Substitutions in a minibinder against Moorella holo-[acyl-carrier-protein] synthase

The target is holo-[acyl-carrier-protein] synthase from Moorella.

Target sequence: MLEAGIDIIEISRLERSIKRHPRLLARVFTPAEVAYCLARHRPGASLAARFAAKEAVMKALGIGLGRCSWQDIEITREQGGRPRVILHNRARQLARELGVGEITVSLSHCHAYAAAVALVESSFSEEG

Starting minibinder: MKKEKREAVHKFAEELIEEYFGPDDALAAILFISNDLGDEKYDKYNFKEYVEAVLKYMVYFLREEDLATEEEIKEIEKKMREYAEKN

The predicted pose of the binder on its target:
Amino acid sequence: MLEAGIDIIEISRLERSIKRHPRLLARVFTPAEVAYCLARHRPGASLAARFAAKEAVMKALGIGLGRCSWQDIEITREQGGRPRVILHNRARQLARELGVGEITVSLSHCHAYAAAVALVESSFSEEG
Amino acid sequence: MKKEKREAVHKFAEELIEEYFGPDDALAAILFISNDLGDEKYDKYNFKEYVEAVLKYMVYFLREEDLATEEEIKEIEKKMREYAEKN
């Protein structure tokens, strides 16, 4: 079983929200994600892309808001440039219940928008 | 509770905060509130209990971020509870 999720977000909207609510940064992103993104040429774009990736993963898993924390879905960078998904805590538990194996993500941004796609593979069928 | 009903509660809460405080504050609210509800104990809540939990974290967000007057909080509480009674 293969499920997909996609998300797109306006970079400036996320930037404005973080500016208005600085605590948002630590509530949505892990310390590792923050450190990595703030070191990038366009930190806001990097943060927005990771946020879109978290949304895409949630959609691909078929879970809605209020089922896990945003930090439970961590987007890392492998040497060689391909990001990986690490699930923690409640998100990991939910994925295990759904029989989820590998999760693949791809992220991109342009000047104004960030987007991500997630592909979720299941080792067995999870038809509701 | 069905996924669709849970998502509807979050959508109603988002729309309500956006009505009072605008889209940037509504985005922040959704992210904070959904985070706070990301605990397995809420999985067993019925619809009215879940609305009350969302409302609790809405009020916490509004106070923590110093966004709302007590009058606005009372109005939001009333609207959330009316929503719960009608659905």

All structures and effects here are computed predictions, with no experimental confirmation.

The first candidate is Asp36Ala, which is predicted to hurt binding. Asp36, on the binder's second helix, forms a salt bridge with the target's Arg27, while alanine makes no stable contact. The binder's Glu64 picks up a bridge to that arginine, but its Phe32 loses contact with the target's Arg23 and Leu24. The replacement bridge apparently does not cover the losses, and the starting design remains the running best.

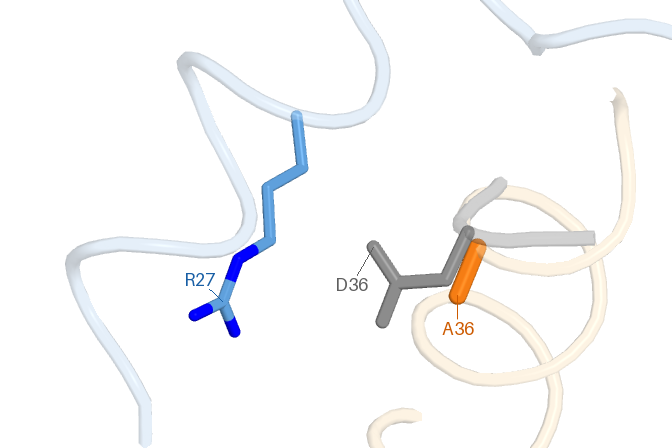
Asp36Ala beside the target's Arg27, with the old side chain gray, the new one orange and target residues blue, as in all the close-ups. The close-ups each come from a single predicted structure, whose polar contacts are dashed; the text goes by what most predictions agree on, which may be fewer bonds.

Against the running best, Asp25Gln likely loses by a wide margin on predicted binding. Asp25, early in the second helix, makes a salt bridge to the target's Arg20 and a hydrogen bond to its His21. Glutamine is longer and uncharged, and either difference could matter. No reliable bound arrangement emerges, so its contacts cannot be read.

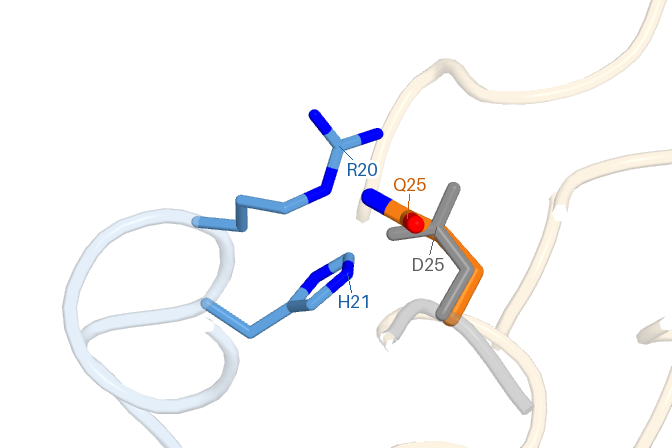
Asp25Gln, laid onto the earlier design's pose, with the target's Arg20 and His21.

In the predictions, Ala28Ser/Ser34Phe appears to compromise binding. Both positions lie on the second helix. Serine at 28 rests against the target's His21, as alanine does. Phenylalanine at 34 keeps contact with the target's Leu65 and adds Gly66, but gives up serine's hydrogen bond to Trp70. The binder's Asn35 also loses its bond to the backbone of the target's Arg27. Those lost bonds are a plausible cost, though the two substitutions cannot be judged separately.

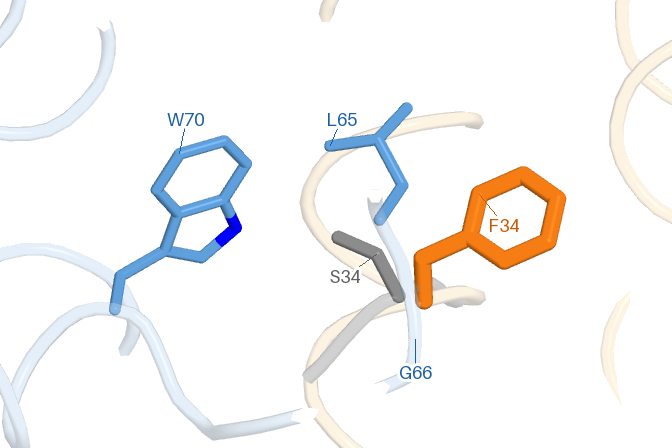
Ser34Phe with the target's Leu65, Gly66 and Trp70.

Next is Ala28Leu, which is expected to hurt binding badly. The binder's Ala28 sits against the target's His21, and with leucine there the complex cannot be modelled with confidence. My inference is that the space fits a methyl group but has no room for a bulky branched chain.

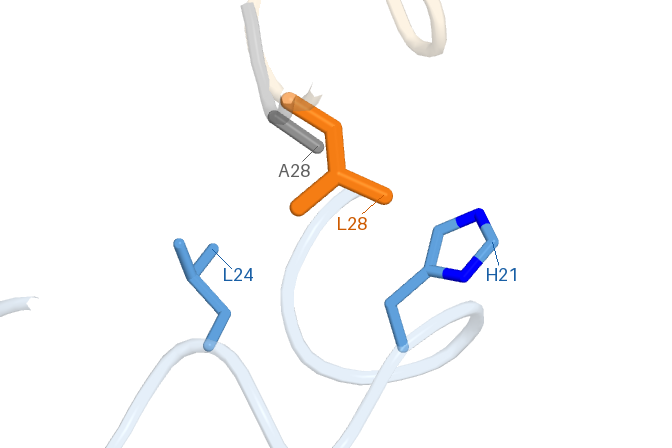
Ala28Leu with the target's His21 and Leu24.

Compared with the running best, Gly38Trp likely loses on computed binding. Gly38, in the loop after the binder's second helix, only grazes the target's Gly66 to Ser69 stretch and Arg90. Tryptophan makes fuller contact with Cys68, Ser69 and Arg90, and the binder's Glu40 gains a salt bridge to that arginine. These gains do not explain the result. The loop may need glycine's backbone freedom.

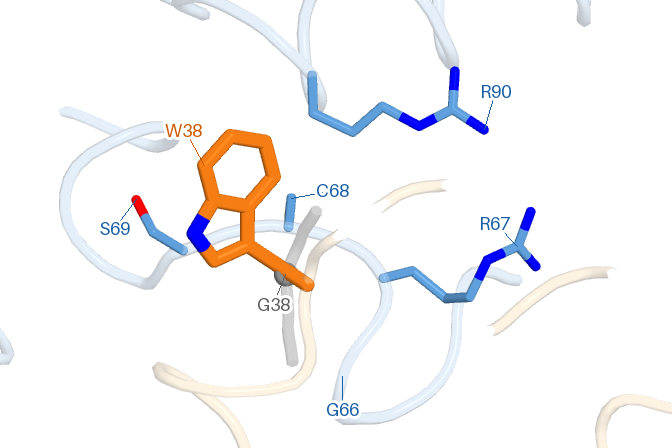
Gly38Trp with the target's Gly66, Arg67, Cys68, Ser69 and Arg90.

As modelled, Leu27Gln appears to weaken binding. Leu27, on the binder's second helix, lies against the target's helical Arg13, Leu14 and Ser17. Glutamine keeps Arg13 and hydrogen bonds to Ser17, but no longer touches Leu14. This suggests that nonpolar contact is worth more here than an added polar bond.

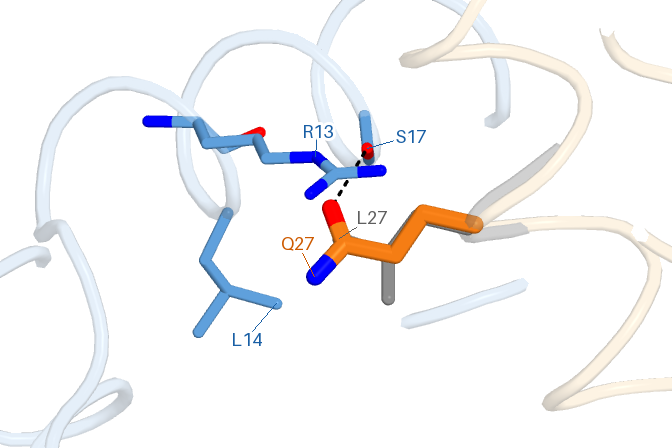
Leu27Gln with the target's Arg13, Leu14 and Ser17.

Pro23Gln/Glu65Ile is evaluated next and is predicted to hurt binding. Position 23, at the start of the binder's second helix, keeps its backbone hydrogen bond to the target's Arg13. On the third helix, Glu65 has a hydrogen bond to the target's His21 and a salt bridge to Arg23, whereas isoleucine merely touches His21. The binder's Leu67 also leaves that histidine. The lost polar contacts look like the cause, but removing the proline could contribute.

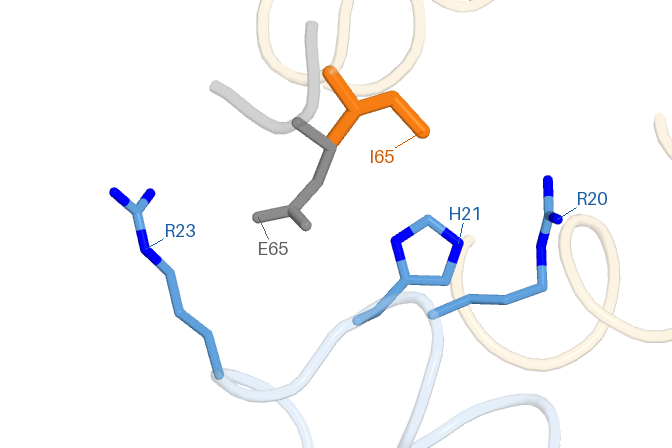
Glu65Ile with the target's Arg20, His21 and Arg23.

Against the running best, Asp25Glu likely loses heavily on predicted binding. Glutamate preserves the salt bridge to the target's Arg20, yet the hydrogen bond to His21 disappears, and so does the contact between the binder's Phe61 and that histidine. Taken with the glutamine result, this suggests that charge alone is insufficient. Aspartate's shorter reach seems to let it serve both target residues at once.

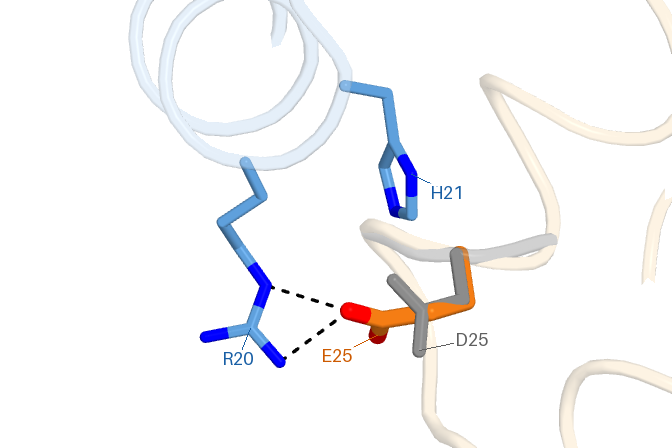
Asp25Glu with the target's Arg20 and His21.

In the calculations, Asp36Phe appears to compromise binding. The ring lies against the target's Arg27 but cannot form aspartate's salt bridge. As with alanine, the binder's Phe32 loses the target's Arg23 and Leu24. Since a small and a large nonpolar residue both fall short, the carboxylate is probably what counts, perhaps partly by keeping the neighboring contacts in place.

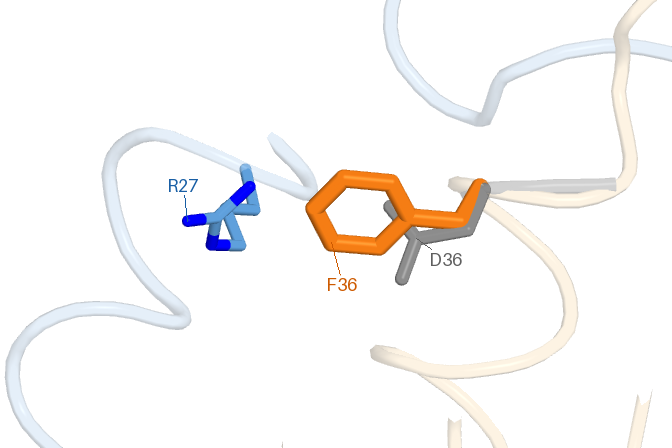
Asp36Phe with the target's Arg27.

The next candidate, Asn35Ile, is predicted to hurt binding severely. Asn35, late in the binder's second helix, hydrogen bonds to the backbone of the target's Arg27 and Trp70 and touches Ser69. Isoleucine lies against Arg27 and Trp70 without bonding to either. The binder also loses Leu31's backbone bond to the target's Trp70 and Glu64's salt bridge to its Arg23. Covering backbone polar groups without giving them a partner is generally costly, which may be the problem here.

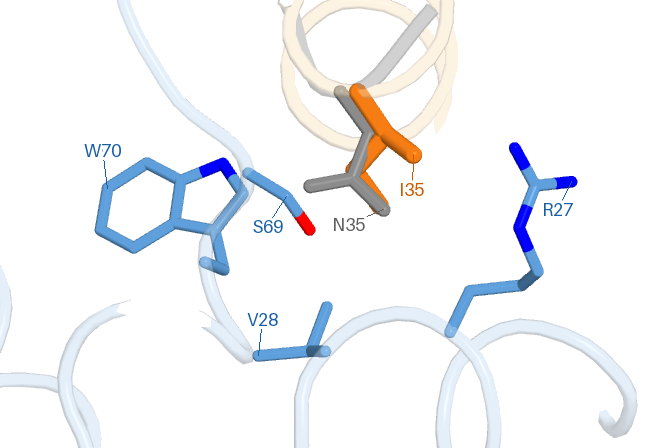
Asn35Ile with the target's Arg27, Val28, Ser69 and Trp70.

Set against the running best, Tyr50Ile likely ties on predicted binding. Tyr50, on the binder's third helix, only brushes the target's Leu65 and Gly66, and isoleucine has no lasting contact. Other binder residues make new contacts with the same target loop, including Lys3 with Gly62 and Leu37 with Gly66. The position seems peripheral, and the substitution is not carried forward.

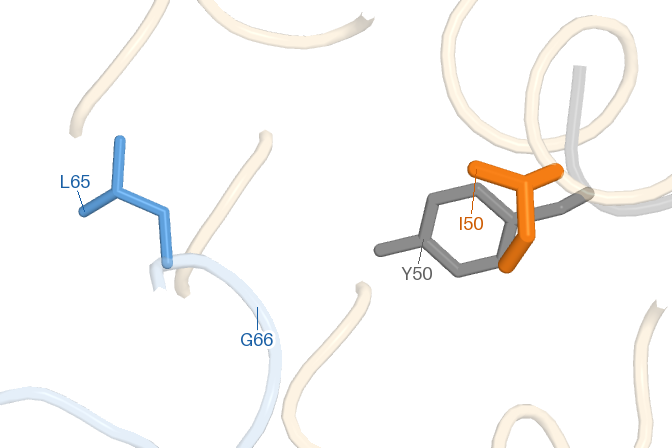
Tyr50Ile with the target's Leu65 and Gly66.

In the predictions, Leu37Arg appears to compromise binding greatly. Leu37 ends the binder's second helix and makes only slight contact with the target's Gly66. The arginine candidate yields no dependable pose, so any explanation is tentative. A positive charge near the target's Arg67 may be repelled, or leucine may be needed to support the binder's own fold.

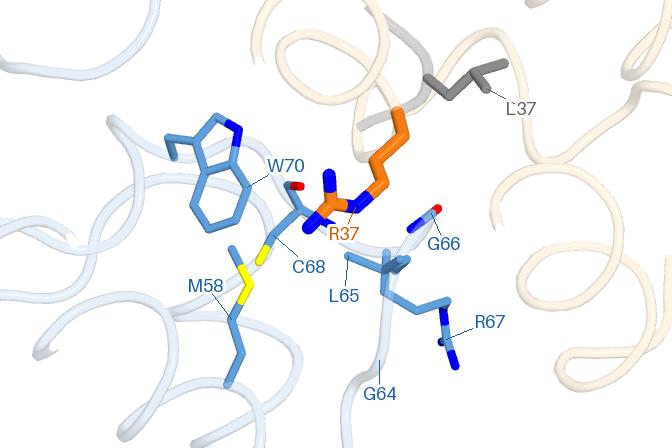
Leu37Arg with the target's Met58, Gly64 through Cys68, and Trp70.

Next comes Arg6Lys, which is expected to hurt binding. Arg6, on the binder's first helix, lies against the target's Arg67 despite their like charges. Lysine keeps the nearby positive charge but loses the close contact, and the binder's Glu7 comes away from the target's Gly64. The flat ends of arginine side chains can stack together, so lysine may retain the repulsion without that compensation.

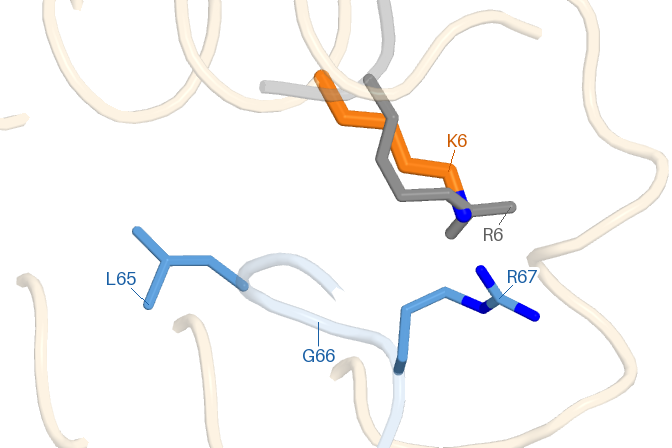
Arg6Lys with the target's Leu65, Gly66 and Arg67.

Against the running best, Glu65Met likely loses by a large margin on modelled binding. Methionine still touches the target's His21, but glutamate's hydrogen bond to it and salt bridge to Arg23 are gone. These are the same losses seen with isoleucine, this time without a second substitution. That supports a need for an acidic side chain at binder position 65.

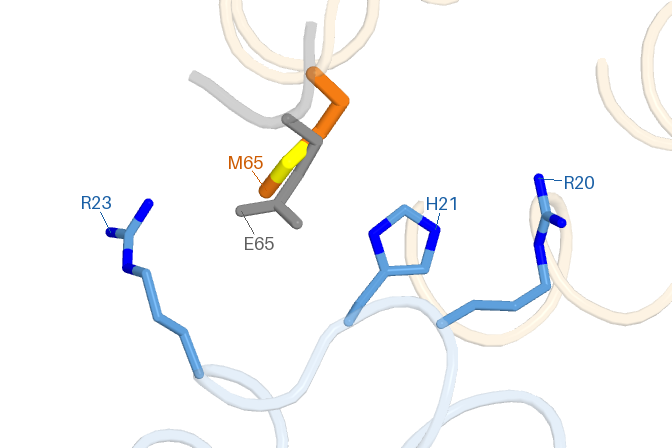
Glu65Met with the target's Arg20, His21 and Arg23.

As computed, His10Tyr appears to boost binding. His10, on the binder's first helix, touches the target's Leu65, and tyrosine extends that contact to Gly66. The larger ring probably covers the loop better, since glycine leaves its backbone open to a flat side chain. The binder's Glu7 loses contact with the target's Gly64, but the balance is favorable. This candidate becomes the running best, and Tyr10 is carried forward.

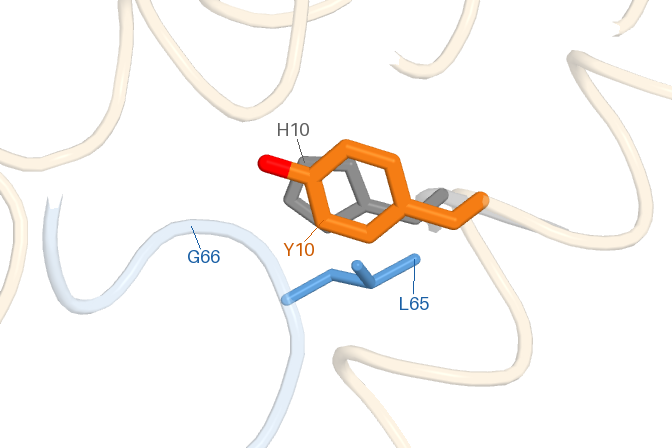
His10Tyr with the target's Leu65 and Gly66.

Ala28Gly/Phe32Tyr, evaluated on that background, is predicted to hurt binding badly. Glycine at 28 trades contact with the target's His21 for a backbone hydrogen bond to Ser17. Tyrosine at 32 keeps the target's Leu24 and Arg27 but loses Arg23, and the binder's Asn35 loses its bond to the Arg27 backbone. Glycine may loosen the second helix, or the added hydroxyl may fit poorly. The pair does not tell us which.

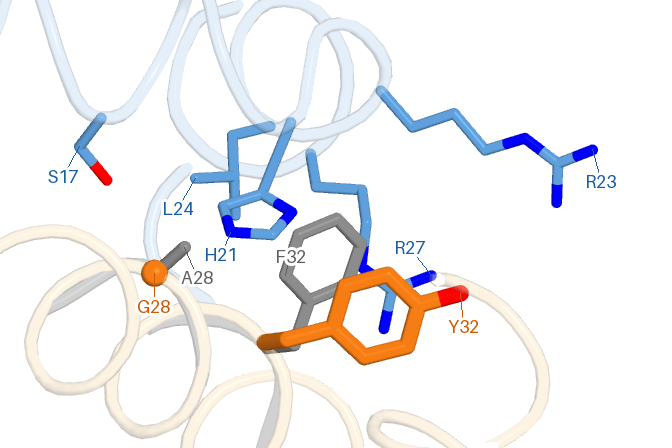
Ala28Gly and Phe32Tyr with the target's Ser17, His21, Arg23, Leu24 and Arg27.

Against the running best, Arg6His/Ile30Val likely loses on predicted binding. Histidine at 6 removes the like-charge pairing with the target's Arg67, but has no stable target contact of its own. Valine at 30, on the second helix, skims the target's Leu65 just as isoleucine does. Among other shifts, the binder's Tyr10 loses the target's Gly66 and its Glu40 loses Arg90. This agrees with the lysine result in suggesting that Arg6 is useful, although valine may share the blame.

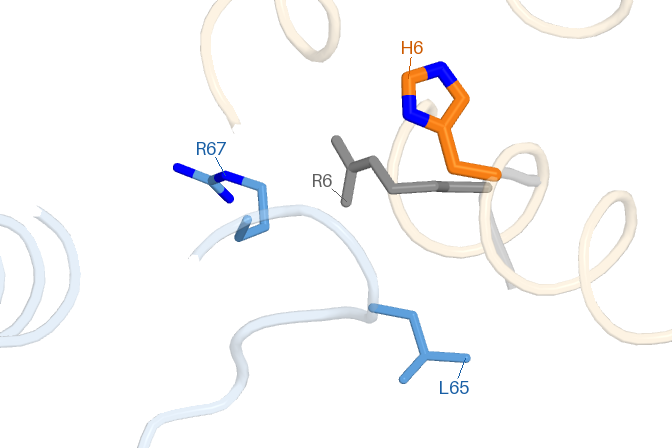
Arg6His with the target's Leu65 and Arg67.

In the predictions, Leu27Phe/Asn35Asp appears to boost binding. Phenylalanine at 27 keeps leucine's contacts with the target's Arg13, Leu14 and Ser17 and reaches further, to Ile9 and Phe51. Aspartate at 35 retains the bond to the target's Trp70 backbone, exchanges the Arg27 backbone bond for a salt bridge to that residue, and adds a hydrogen bond to Ser69. The binder's Phe32 also gains a backbone bond to the target's Arg27. Fuller nonpolar contact and better charge pairing are both plausible reasons, and both fit the earlier glutamine and isoleucine results at these positions. Neither substitution is tested alone, so the credit goes to the pair, which is carried forward.

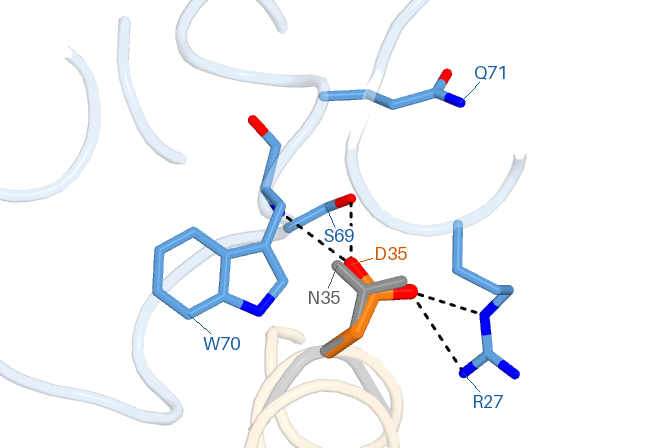
Asn35Asp with the target's Arg27, Ser69, Trp70 and Gln71.

The best design overall is His10Tyr/Leu27Phe/Asn35Asp. Its interface is modelled with confidence, and it is predicted to bind far better than the starting design.

Final sequence: MKKEKREAVYKFAEELIEEYFGPDDAFAAILFISDDLGDEKYDKYNFKEYVEAVLKYMVYFLREEDLATEEEIKEIEKKMREYAEKN

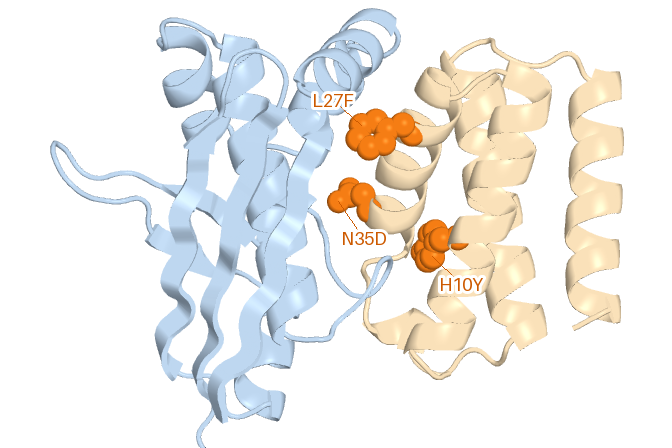
The final complex, with the target pale blue, the binder pale orange and the side chains that differ from the start as orange spheres.

For this target, the predictions favor a binder whose second helix combines a nonpolar center with well-placed acids. The binder's Phe27, Leu31 and Phe32 cover the target's Ile9, Leu14, Leu24, Val28, Phe51 and Trp70, although Leu31 is never varied. Alanine is favored at binder position 28, against the target's His21. Around this center, the binder's Asp25 and Glu65 engage the target's His21 and pair with Arg20 and Arg23 respectively, while Asp35 and Asp36 meet Arg27. The binder's untested Asp24 and Asp43 bridge to further target arginines. On the first helix, the predictions favor tyrosine at 10 and arginine at 6, against the target's Leu65 to Arg67 loop.

They disfavor lengthening Asp25 even with its charge intact, putting nonpolar side chains at 35, 36 or 65, and making 27 polar. Bulk at 28 or 38 and arginine at 37 are also best avoided. Added contact alone is a poor guide, and the predicted gains come where a side chain keeps its existing partners while reaching new ones.